Interviewer: The target is a bacterial fluoroacetyl-CoA thioesterase. Its sequence is: MEFNFKEGTSIFKEAKVTENDTALKMGSGDLEVYATPAMIALMENTAKSSVIHELPVGYTTVGIEMNVKHIKGSPVGANIKCSAILIKADGKKLFFDIEASDDEGPIGNGSHIRYVVNSDDFMKRIKI

We start from an 86-residue minibinder: SILEKIVKEVEEMIRRRGLKVQSHMHGKKAQVLARGDTKSQMENAQAEAAEILSKYPEIKEVKFDWWLLRKDGKLNWILKIVIILR

Where does it sit?

Designer: Against a target strand that includes S10 to E14, and the neighbouring helical stretch around K48 to E54. The binder's third strand pairs with that target strand through backbone hydrogen bonds. Every structure and outcome here is a computational prediction, and none comes from an assay.

Interviewer: Does the binder mutation L68Q make it bind the target better?

Designer: No, predicted binding stays about the same. Like leucine, glutamine rests against target F12 and keeps the backbone hydrogen bond to it. Elsewhere, binder K71 gains contact with target K6, while binder K39 loses its salt bridge to target E14. The starting design remains the running best.

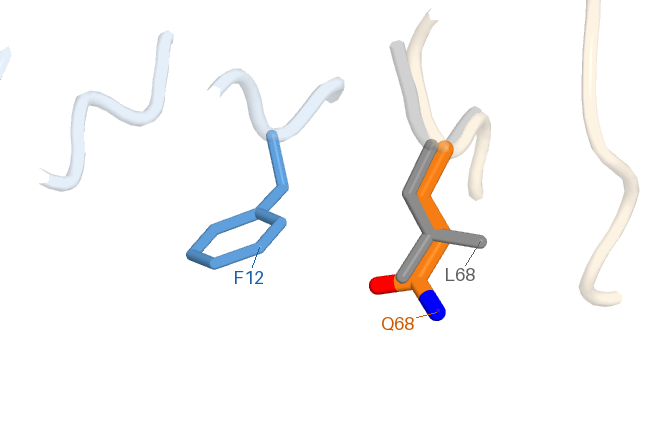
L68Q beside target F12, with the old side chain in gray, the new one in orange and target residues in blue. Dashes in these pictures mark polar contacts in a single prediction; the description keeps to bonds found in a majority of the models.

Interviewer: With R70E, would you call the variant a stronger or weaker binder?

Designer: Weaker, by prediction. R70, on the third strand, makes a backbone hydrogen bond with target S10, and the glutamate variant cannot be placed reliably. The reversed charge may be responsible, though that backbone contact doesn't explain why.

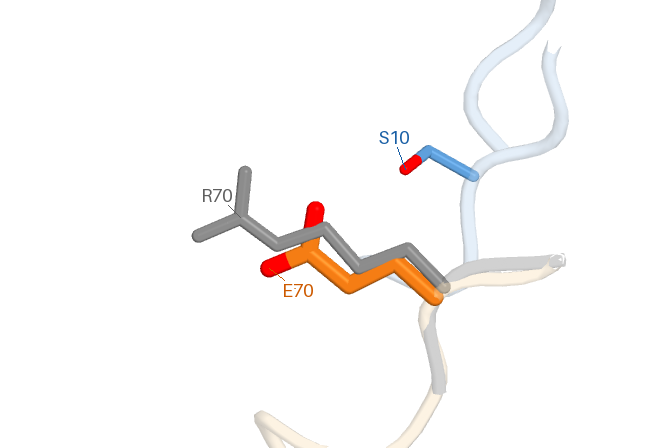
R70E shown with target S10.

Interviewer: Does L33V strengthen binding?

Designer: No, modelled binding gets weaker. L33 reaches from the binder's second strand to target H53, and with valine no dependable bound arrangement emerges. Valine suits strands, but it may be too short to span this gap.

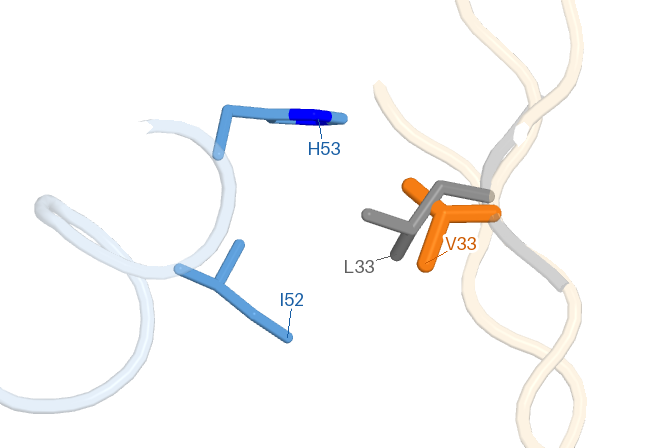
L33V with target I52 and H53.

Interviewer: Is K39Y bad news for binding?

Designer: Yes, the prediction is worse. K39, on the binder's second helix, forms a salt bridge with target E14. Tyrosine has no positive charge to offer, which may be why this variant's position on the target is uncertain.

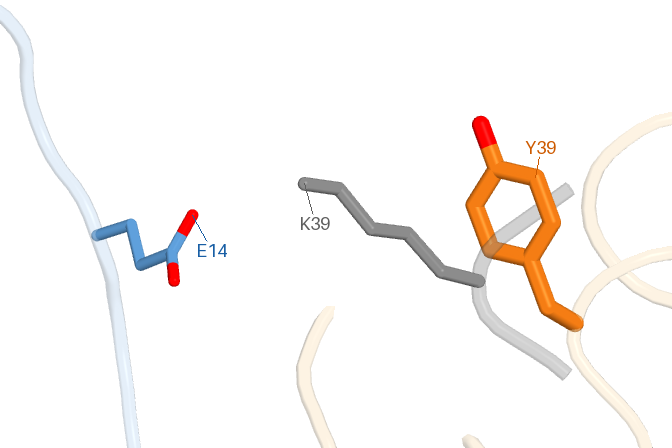
K39Y alongside target E14.

Interviewer: Does K80E make it bind better?

Designer: Yes, predicted binding goes up. K80, on the binder's fourth strand, puts a positive charge close to target K48. Glutamate only grazes target K48 and I52, so the gain probably comes from exchanging repulsion for a loose attraction. This variant becomes the running best.

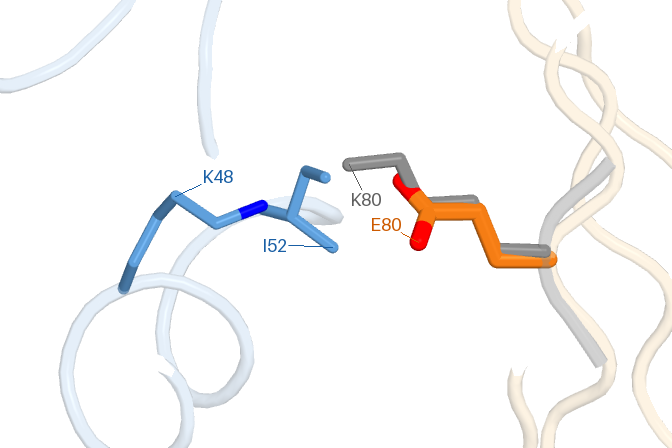
K80E with target K48 and I52.

Interviewer: If H24F is added, is the result stronger or weaker?

Designer: Neither; the prediction is comparable to before. Histidine at this first-strand position lies against target V57, in a loop, and phenylalanine does the same. A more hydrophobic ring seems to add nothing, so it isn't kept.

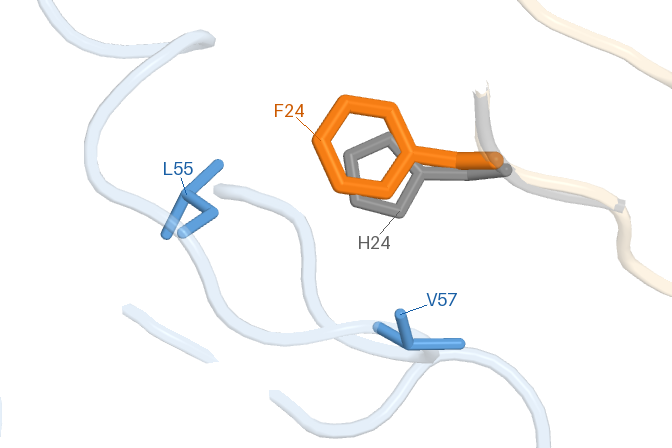
H24F with target L55 and V57.

Interviewer: Does E80I strengthen binding?

Designer: No, computed binding gets weaker. Isoleucine still brushes target I52 but loses glutamate's light contact with target K48, while binder Q22 gains a hydrogen bond to the backbone of target H53. This suggests the negative charge itself helps, beyond simply removing lysine. E80 stays.

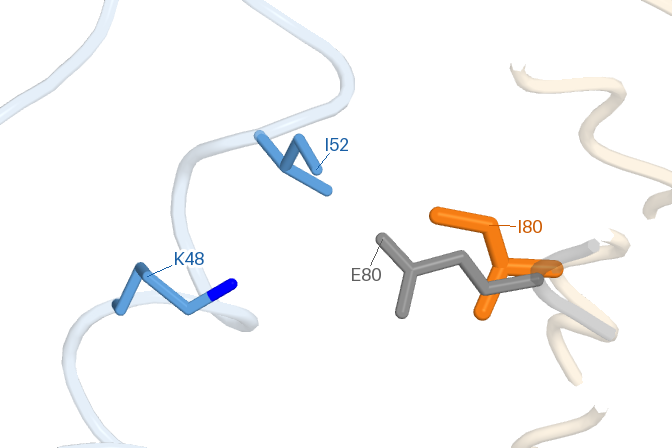
E80I beside target K48 and I52.

Interviewer: Would R70H be bad news?

Designer: No, it is predicted to be neither good nor bad. Histidine preserves the backbone hydrogen bond to target S10. Arginine therefore looks replaceable, although glutamate is a poor substitute. The running best keeps R70.

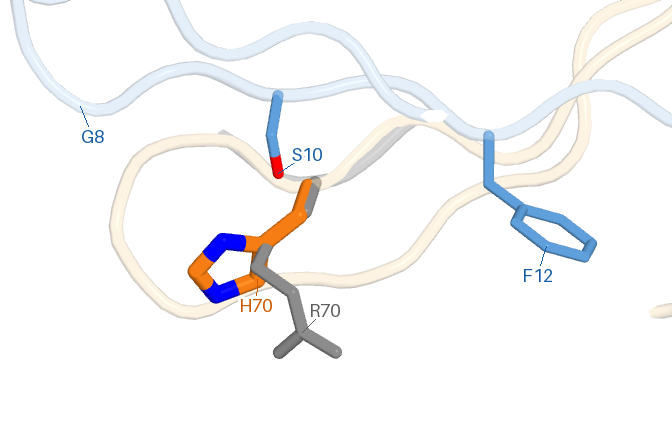
R70H with target G8, S10 and F12.

Interviewer: Does H26Y improve binding?

Designer: No, expected binding stays about the same. H26, on the binder's first strand, touches target D120 and hydrogen-bonds to it. Tyrosine does both and also meets target S119, with no evident benefit, so H26 stays.

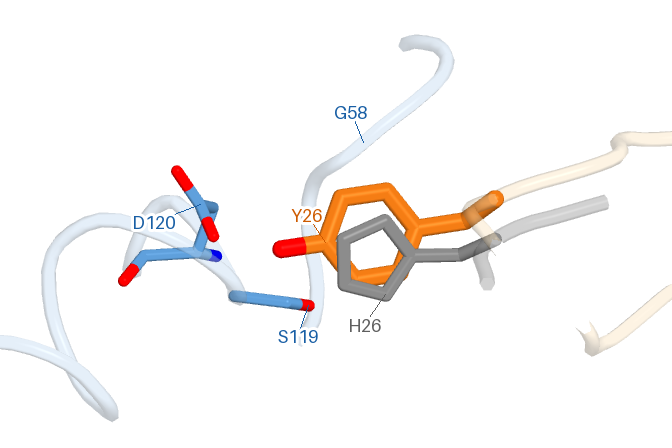
H26Y with target G58, S119 and D120.

Interviewer: Would W67H give a stronger or weaker binder?

Designer: Far weaker, in the prediction. W67 extends from the third strand to target I11, K13, S49 and I52, bridging the strand and helix of the site. With histidine, there is no reliable model of the complex. Its smaller, more polar ring probably cannot cover that surface.

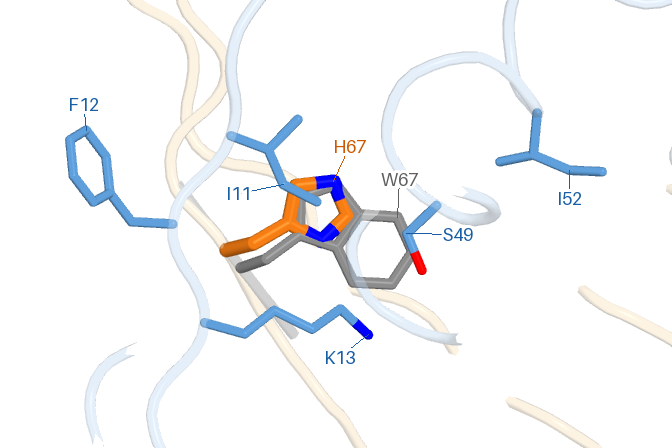
W67H with target I11, F12, K13, S49 and I52.

Interviewer: Does W67N strengthen binding?

Designer: No, predicted binding gets far weaker, and again the binder has no trustworthy placement. Asparagine's short amide offers little to replace tryptophan's broad face against target I11 and I52, which points to a need for hydrophobic bulk.

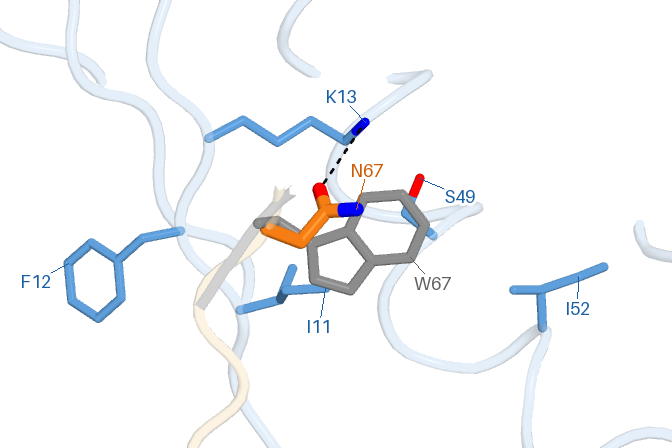
W67N with target I11, F12, K13, S49 and I52.

Interviewer: Is H24K bad news for the binder?

Designer: No, it's good news for modelled binding. Lysine keeps histidine's contact with target V57 and adds hydrogen bonds to the backbone of target I52 and L55. Binder H26 also settles against target G58. Backbone carbonyls are often exposed where a helix ends, and a flexible amine can plausibly reach them where histidine doesn't and phenylalanine has no donor. K24 joins E80 in the running best.

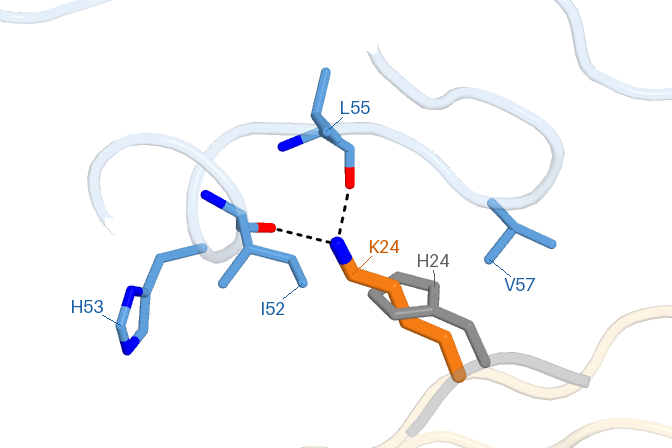
H24K with target I52, H53, L55 and V57.

Interviewer: Does L68K make it bind better?

Designer: No, it is predicted to bind worse. Lysine retains the backbone hydrogen bond with target F12 and adds packing against it, and binder D72 gains contact with target K6. The salt bridge from binder K39 to target E14 disappears, but L68Q loses that too without a penalty, so the contacts don't fully explain the drop. L68 stays.

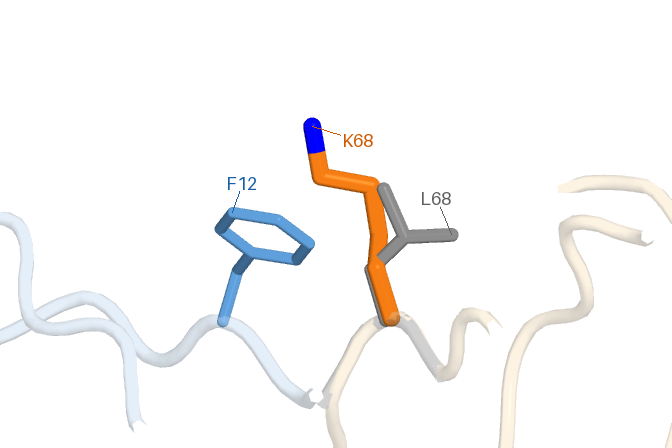
L68K beside target F12.

Interviewer: With I78W, would you expect stronger or weaker binding?

Designer: Far stronger, as computed. Both side chains at this fourth-strand position lie against target H53, but tryptophan offers a broad aromatic face. Nearby, binder Q22 gains a hydrogen bond to the backbone of target H53, binder L33 reaches target I52, and binder L69 meets target T9. The larger ring may help the surrounding interface fit more closely. W78 is carried forward.

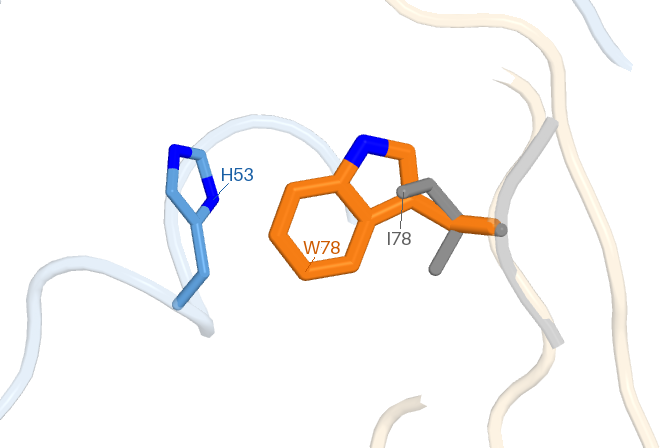
I78W shown with target H53.

Interviewer: Does W67Y strengthen binding?

Designer: No, predicted binding gets weaker. Tyrosine still contacts target I11, K13 and S49, but no longer I52. Its single ring seems to do only part of tryptophan's job, so W67 stays.

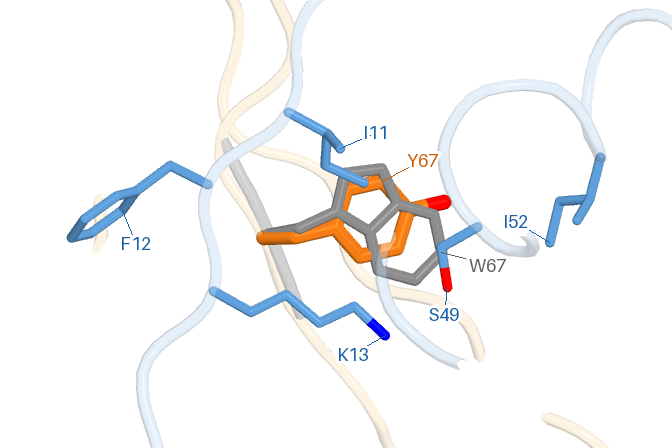
W67Y with target I11, F12, K13, S49 and I52.

Interviewer: Is K39R bad news for binding?

Designer: No, the prediction is about level. Arginine makes the same salt bridge to target E14 as lysine. Taken with K39Y, that suggests positive charge matters more here than exact shape. The running best keeps K39.

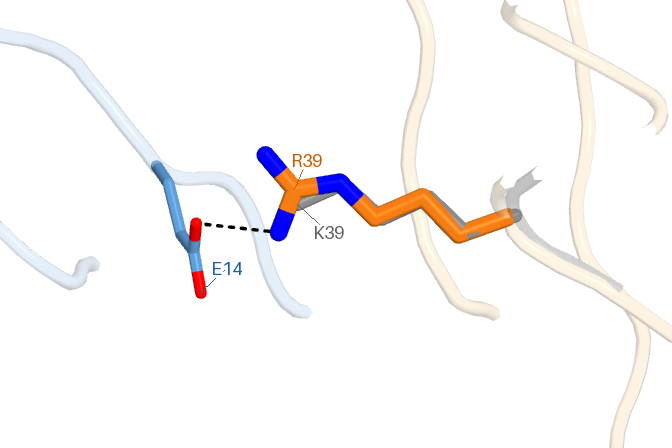
K39R alongside target E14.

Interviewer: Which variant is best overall?

Designer: H24K+I78W+K80E, which is predicted to bind far better than the start and has a confidently modelled interface. Its sequence is: SILEKIVKEVEEMIRRRGLKVQSKMHGKKAQVLARGDTKSQMENAQAEAAEILSKYPEIKEVKFDWWLLRKDGKLNWWLEIVIILR

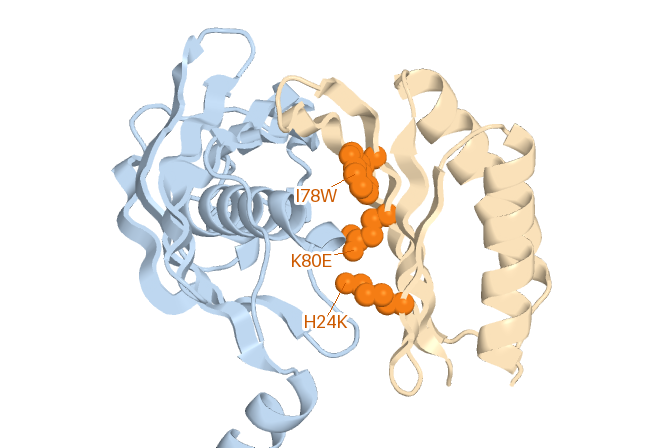
The whole final complex, with the target in pale blue, the binder in pale orange and the side chains of H24K+I78W+K80E as orange spheres.

Interviewer: What does this target want from a binder?

Designer: The predictions favor a strand paired through binder positions 68 and 70 with the backbone of target F12 and S10, supported by large aromatic side chains. Tryptophan at 67 spans the target's strand and helix, tryptophan at 78 covers target H53, and leucine at 33 reaches target I52 and H53.

Around that core, they favor a long hydrogen-bond donor at 24 for the backbone of target I52 and L55, a positive charge at 39 for target E14, and an acid at 80 near target K48. At 26, either histidine or tyrosine can partner target D120.

They disfavor smaller side chains at 67 or 33, tyrosine at 39, lysine at 68, glutamate at 70, and lysine or isoleucine at 80.